The target was a DUF2442 domain-containing protein from Pseudomonadota.

Target sequence: MNHTITECRAEGNYTLWLRFDDGLEGRVYLGDLVSTMSYSAISDEATFSRVAIDPVSNAVTWGGGINLDPELLYRDLATKSQAALH

Starting nanobody, numbered sequentially along the chain: EVQVVESGGGLVQPGGSLRLSCAASGFSFSFSDVAIAWYRQAPGNQHERVAIILNDGSTIYRDSVKGRFTISRDNAKNTGYLQMNSLKSEDTAVYYCATLGRADEDASISKLYWGQGTQVTVSS

Structure prediction before any mutation:
Amino acid sequence: MNHTITECRAEGNYTLWLRFDDGLEGRVYLGDLVSTMSYSAISDEATFSRVAIDPVSNAVTWGGGINLDPELLYRDLATKSQAALH
Amino acid sequence: EVQVVESGGGLVQPGGSLRLSCAASGFSFSFSDVAIAWYRQAPGNQHERVAIILNDGSTIYRDSVKGRFTISRDNAKNTGYLQMNSLKSEDTAVYYCATLGRADEDASISKLYWGQGTQVTVSS
Repeated sequence: MNHTITECRAEGNYTLWLRFDDGLEGRVYLGDLVSTMSYSAISDEATFSRVAIDPVSNAVTWGGGINLDPELLYRDLATKSQAALH
Repeated sequence: EVQVVESGGGLVQPGGSLRLSCAASGFSFSFSDVAIAWYRQAPGNQHERVAIILNDGSTIYRDSVKGRFTISRDNAKNTGYLQMNSLKSEDTAVYYCATLGRADEDASISKLYWGQGTQVTVSS
């Protein structure tokens, strides 16, 4: 089951705002991830801001093989949205 | 602001053909630099990508439409097309043309621009 990212925006403090085709939207904090060796290349704020949606895979990408899987991002947002609903 | 308008849908019998058009406008960058994709959504289903044509002209098709559908683009007219032949009842859906671009006001925003869609109904 695939969810399509329809909008991706870099915000300050290593945060992405995302919107999916079913209307799910929200913020994902990536500060811990960019501290790891594998993702240190996007820890520079200007580089982080150049995030895009890959047209073929629909992944969140910074190029150079640095990608985030839309299904993992969807599950993260869906879990947080359930927790935030009262 | 980016606008995308799909057209060409309708009611056809199985085995029939339709040609969908995608008119795009309002880009601050060259249309030749964006990818164009056709998605479809049937009731109760998620959007599924049917075909994509990249800026270099290369194409990728969903397996279920290979050999029946052809995606193309006319960059001079800012227009994409989907030729649909040998239509089947399972092709019934709303078809959306998507262009992937960035918002004019904020270069850090990547957005998939869709129109309202055009209905394709394949019914005997």

All structures and outcomes were computed rather than measured, so every statement about binding rests on a prediction.

## Round 1: L112Y

The binder's L112, in CDR3, lay against target T6, and their backbones shared a hydrogen bond. In predicted binding, L112Y tied with the starting design, which was retained. Tyrosine kept both contacts, apparently gaining nothing from its ring, while framework contacts with target N2, T4 and D21 were lost.

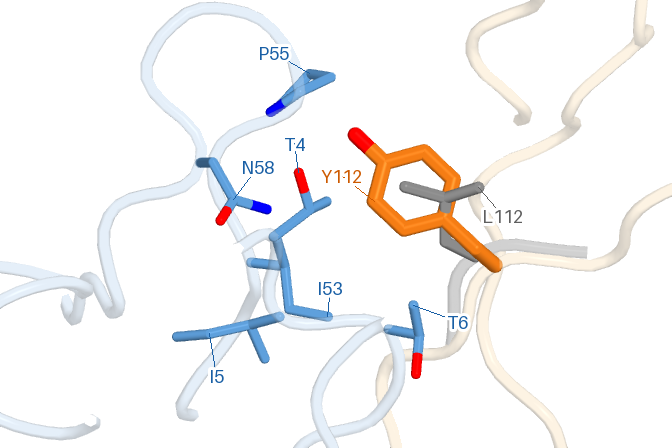
L112Y near target T4 and T6, with the old side chain gray, the new one orange and target residues blue. The close-ups each come from a single predicted structure, whose polar contacts are dashed; the text counts only contacts that most of the models share.

## Round 2: R102W and S110E

In CDR3, R102 hydrogen-bonded to the backbone of target R50 and V51. S110 paired with the backbone of target C8, touched A52 and I53, and hydrogen-bonded to the I53 backbone. All told, the R102W and S110E variant was predicted to bind more weakly. It could not be placed reliably on the target, and neither mutation could be blamed individually.

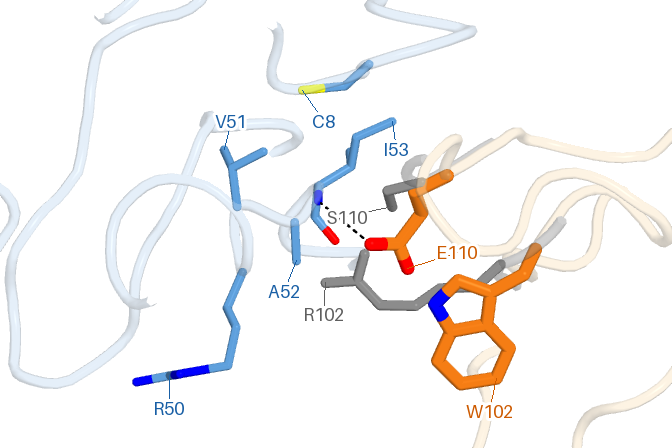
R102W and S110E with target C8, R50, V51 and I53.

## Round 3: S110V

S110V changed only the serine facing target C8, A52 and I53. It made for a worse predicted binder, with no dependable model of the complex. Valine's side chain cannot form hydrogen bonds, so losing serine's bond to I53 was a plausible cause.

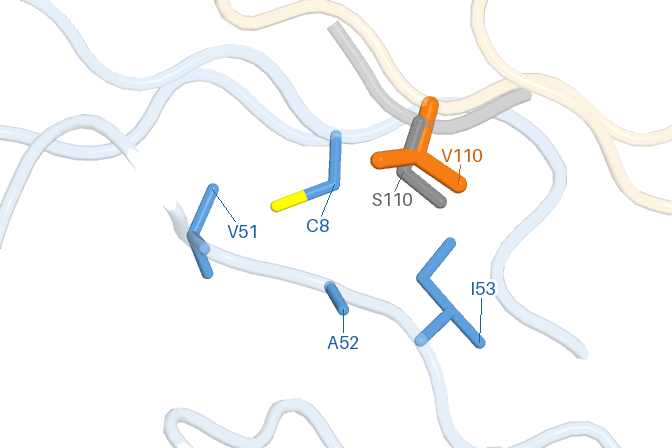
S110V beside target C8, A52 and I53.

## Round 4: I109T

I109T replaced a CDR3 isoleucine resting against target E7 and R9. Compared with the best design so far, the variant had the predicted advantage and was carried forward. Threonine touched the same residues, so the contacts did not explain the gain.

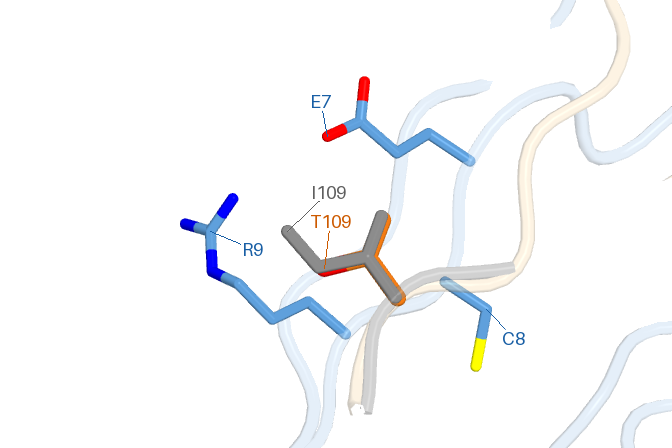
I109T beside target E7 and R9.

## Round 5: L100W

L100W enlarged a CDR3 side chain lying against target I53 and P55. Overall, the variant was predicted to bind more strongly, and it became the best design so far. Tryptophan kept both partners, although binder L54 no longer touched P55, nor did S110 rest against I53. The broad ring probably covered this nonpolar patch better than leucine.

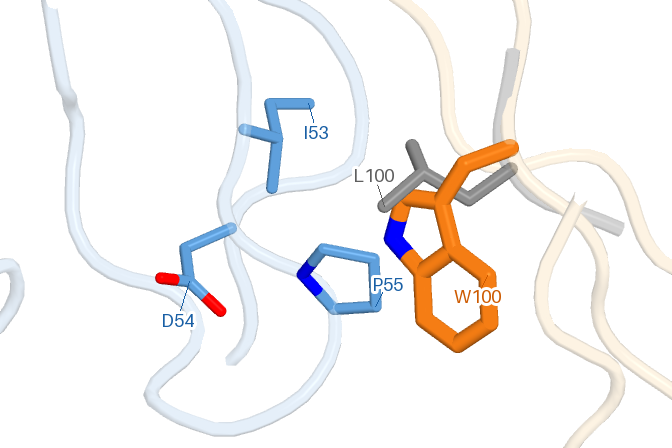
L100W with target I53, D54 and P55.

## Round 6: W100K

W100K exchanged the ring over target I53 and P55 for a flexible, charged chain. The result was a far worse predicted binder, with no reliable placement on the target. Lysine was probably ill suited to a nonpolar patch that offered nothing to balance its charge.

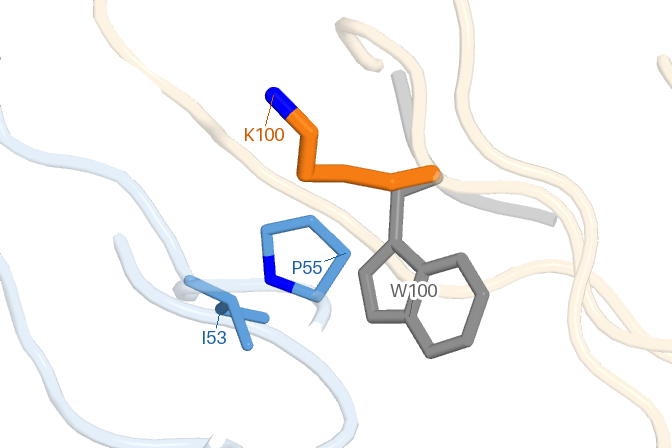
W100K beside target I53 and P55.

## Round 7: W100Y and K111Q

W100Y put a smaller ring over target I53 and P55, while K111Q neutralized a CDR3 lysine touching target E7. The prediction favored the best design so far by a wide margin. Tyrosine reached only P55, glutamine still touched E7, and binder R102 lost its hydrogen bond to target R50. Reduced coverage, the missing charge or both could have been responsible.

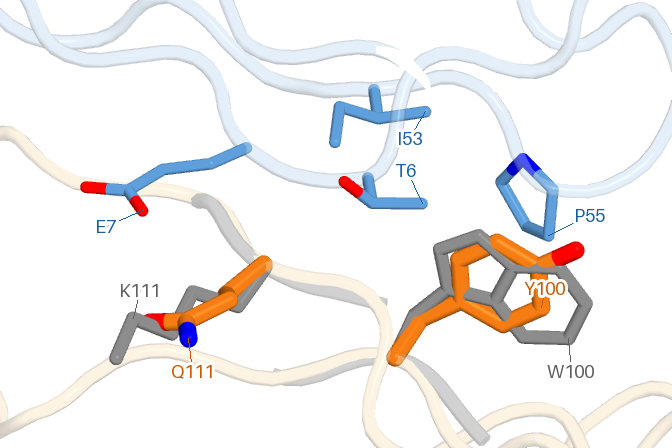
W100Y and K111Q with target E7, I53 and P55.

## Round 8: S110G

S110G removed the side chain that touched target A52 and hydrogen-bonded to I53. On balance, the variant was expected to bind more weakly. Glycine kept only the backbone pairing with target C8, and binder R102 lost its bond to target R50. Backbone pairing alone seemed insufficient here.

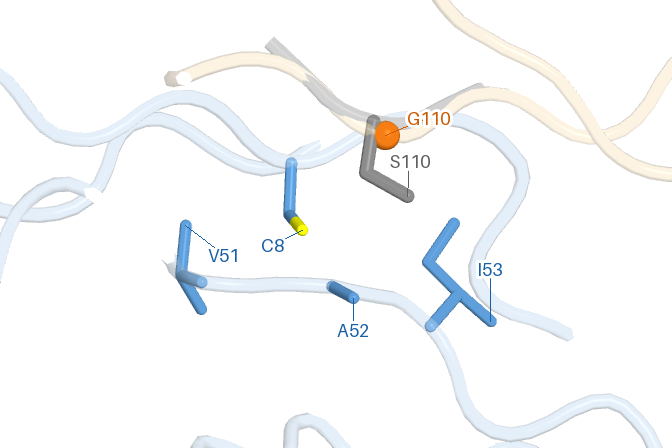
S110G near target C8, A52 and I53.

## Round 9: A103D and S110H

A103D altered a CDR3 residue with no lasting target contact, and S110H replaced the serine facing target C8, A52 and I53. Together they made for a better predicted binder, and both were carried forward. Histidine preserved serine's contacts and also leaned against I53, while binder S108 settled against target A10. A polar ring may have filled the site better while still hydrogen-bonding, but its effect was not separated from that of A103D.

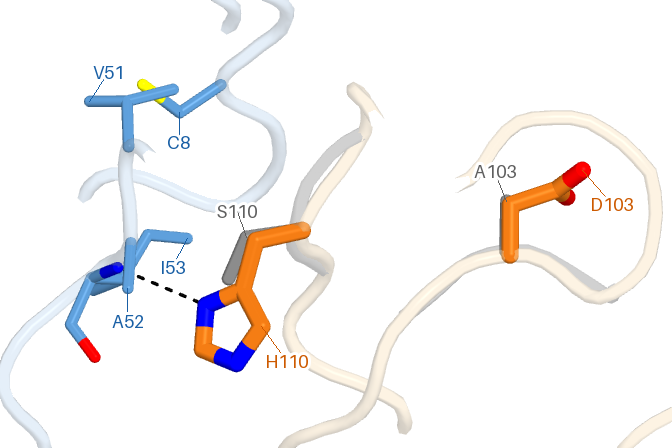
A103D and S110H, with target C8, A52 and I53.

## Round 10: T109V

T109V swapped a hydroxyl for a methyl group beside target E7 and R9. Against the best design so far, predicted binding was a tie, and threonine stayed. Valine touched the same pair, suggesting that the hydroxyl was dispensable.

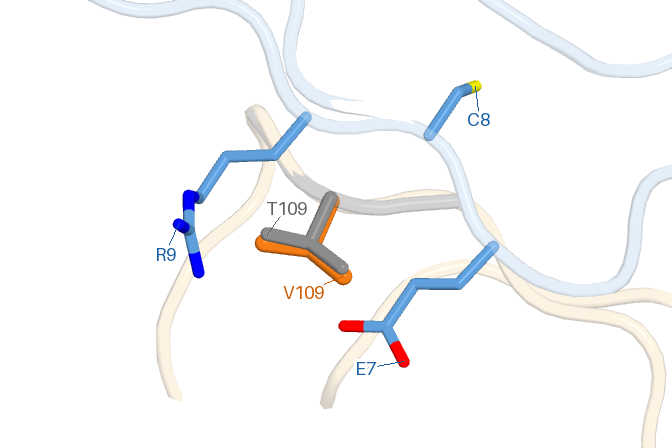
T109V beside target E7 and R9.

## Round 11: R102K and L112D

R102K replaced the arginine bonded to the backbone of target R50 and V51, and L112D replaced the leucine against target T6. All told, the variant was predicted to bind far more weakly. No trustworthy arrangement of the complex emerged. Lysine offers fewer hydrogen-bonding groups than arginine, and aspartate puts charge in place of nonpolar surface, so either change could have hurt.

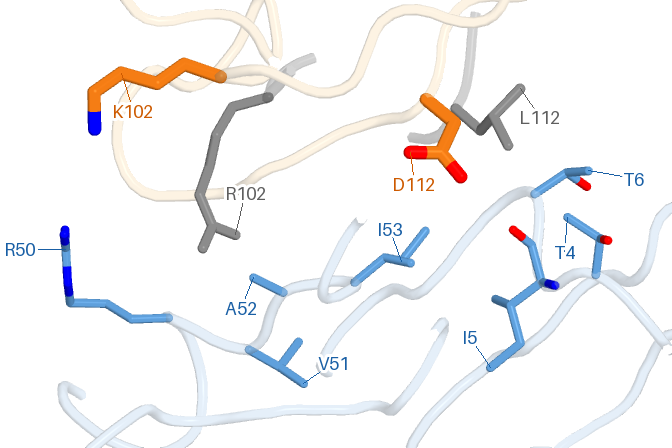
R102K and L112D, laid onto the earlier design's pose, near target T6, R50 and V51.

## Round 12: L112I

L112I moved the branch point of the side chain touching target T6. This made for a worse predicted binder. Isoleucine held the T6 contacts, but framework Y39 lost target T4, and framework Q46 lost its hydrogen bonds to target N2 and H3. Because L112Y had shed similar contacts without penalty, these losses were an incomplete explanation.

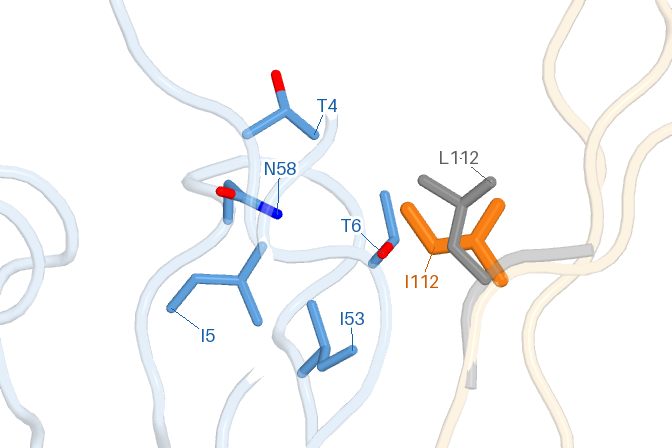
L112I near target T4, I5 and T6.

## Round 13: H110L

H110L put a nonpolar residue in place of the histidine contacting target C8, A52 and I53. The predicted advantage lay heavily with the best design so far. Leucine kept C8 and A52 but lost I53, and binder R102 parted from target R50 and V51, although binder W100 gained target I5 and T6. The hydrogen bond to I53 again appeared to matter.

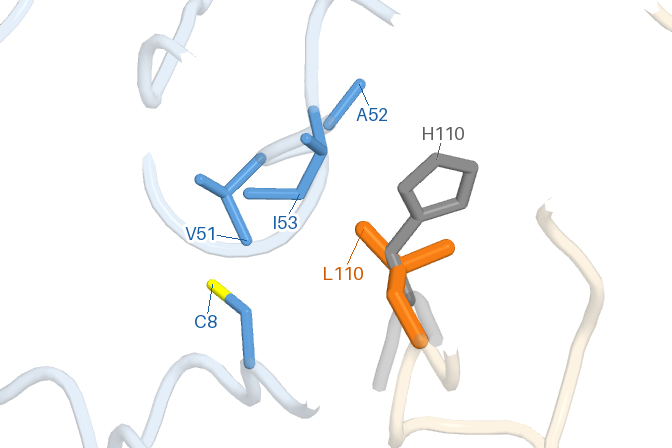
H110L with target C8, A52 and I53.

## Round 14: H110W

H110W placed a larger ring at the same site, beside target C8, A52 and I53. Overall, the variant was computed to bind far more weakly. Tryptophan kept all of histidine's contacts, and only the close fit of binder S108 against target A10 was lost. The contacts did not account for so large a drop, though excess bulk was a possible cause.

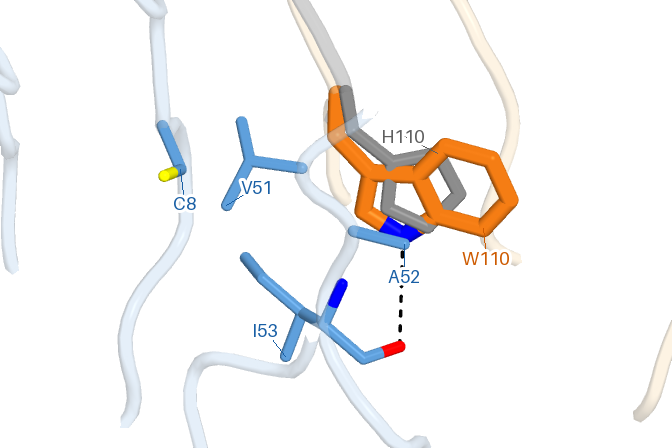
H110W with target C8, A52 and I53.

## Round 15: L54I

L54I reshaped a CDR2 side chain resting on target V56. It left the binder essentially unchanged in the prediction and was not kept. Isoleucine only grazed V56, suggesting that this particular contact contributed little.

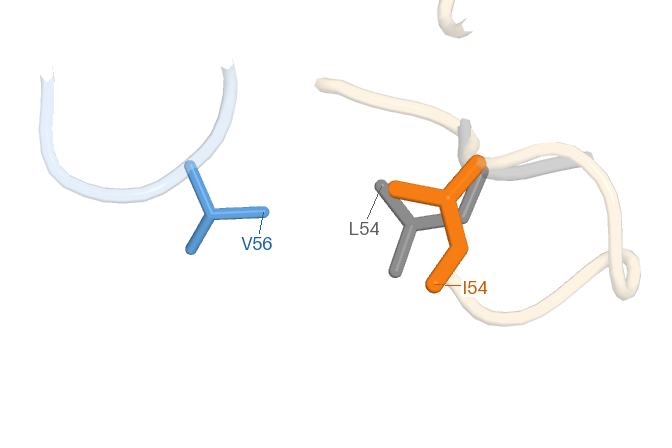
L54I beside target V56.

## Round 16: I60Y

I60Y introduced a ring at another CDR2 position touching target V56. In predicted binding, the best design so far held a large advantage. Tyrosine made no persistent target contact, perhaps because it could not fit where the compact isoleucine had sat.

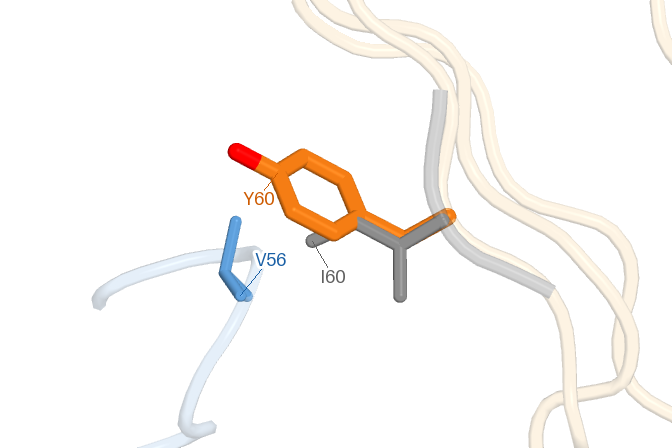
I60Y beside target V56.

## Round 17: T109R

T109R put a positive charge where threonine touched target E7 and R9. All told, the variant was predicted to bind no differently, and threonine stayed. Arginine formed a salt bridge with E7 but also approached the positive R9, so attraction and repulsion may have cancelled.

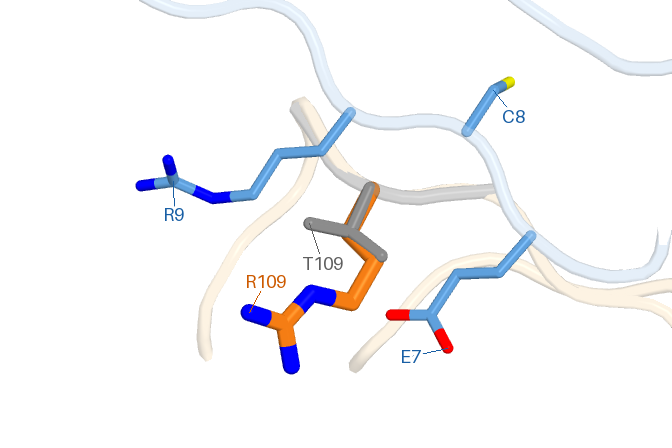
T109R near target E7 and R9.

## Round 18: T109I

T109I restored the starting residue beside target E7 and R9. It made for a comparable predicted binder and was not adopted. Isoleucine touched the same pair. Threonine's advantage in round 4 may therefore have depended on the surrounding sequence, which had since changed.

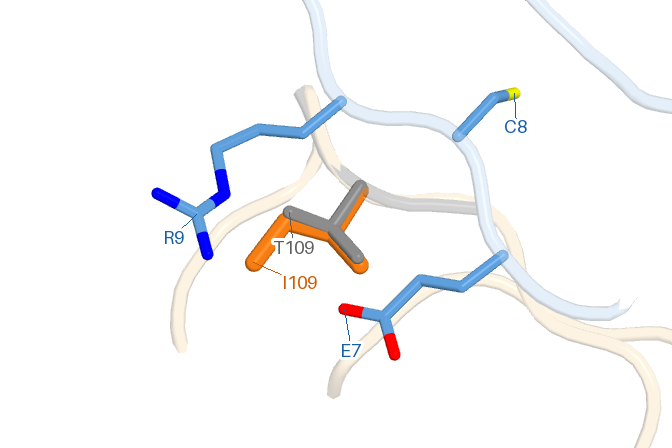
T109I near target E7 and R9.

## Round 19: A107V

A107V enlarged a CDR3 residue that only brushed target S49. The predicted comparison with the best design so far was a tie, and alanine stayed. Valine made equally marginal contact, probably lying too far out to matter.

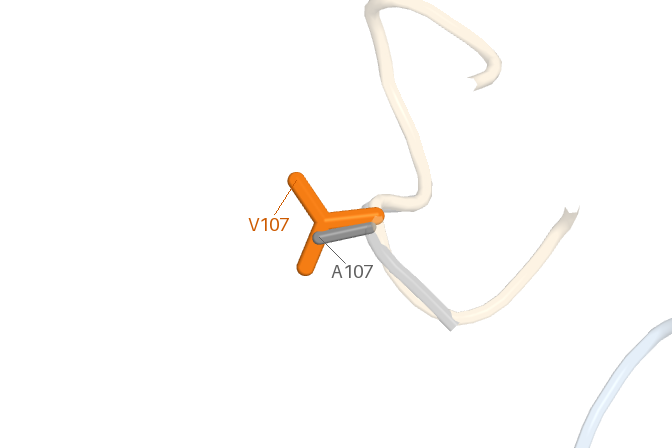
A107V, with no target residue close enough to be drawn.

## What the target wants from a binder

The best design overall came from round 9 and carried L100W, A103D, I109T and S110H. It was predicted to bind far better than the start, with a confidently modelled interface.

Final sequence: EVQVVESGGGLVQPGGSLRLSCAASGFSFSFSDVAIAWYRQAPGNQHERVAIILNDGSTIYRDSVKGRFTISRDNAKNTGYLQMNSLKSEDTAVYYCATWGRDDEDASTHKLYWGQGTQVTVSS

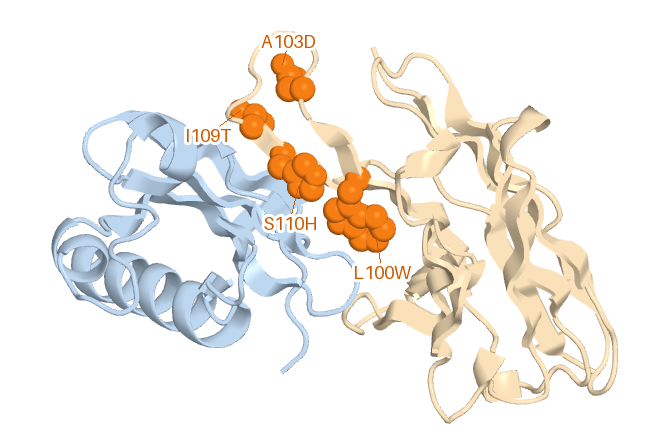
The final complex, with the target pale blue, the binder pale orange and side chains that differ from the start as orange spheres.

The predictions favored a CDR3 whose backbone paired with a target strand, joining binder positions 108, 110 and 112 to target A10, C8 and T6. They preferred tryptophan at binder position 100, covering target I53 and P55. At 110 they favored a moderately sized side chain able to hydrogen-bond to the I53 backbone, with histidine, alongside D103, faring best. Leucine or tyrosine suited 112, and the compact I60 suited target V56. Binder R102 and K111 seemed worth keeping, although neither was changed alone.

Binder positions 54, 107 and, in the final background, 109 tolerated the mutations tried. The predictions argued against lysine at 100, tyrosine at 60, isoleucine at 112, and glycine, valine, leucine or tryptophan at 110.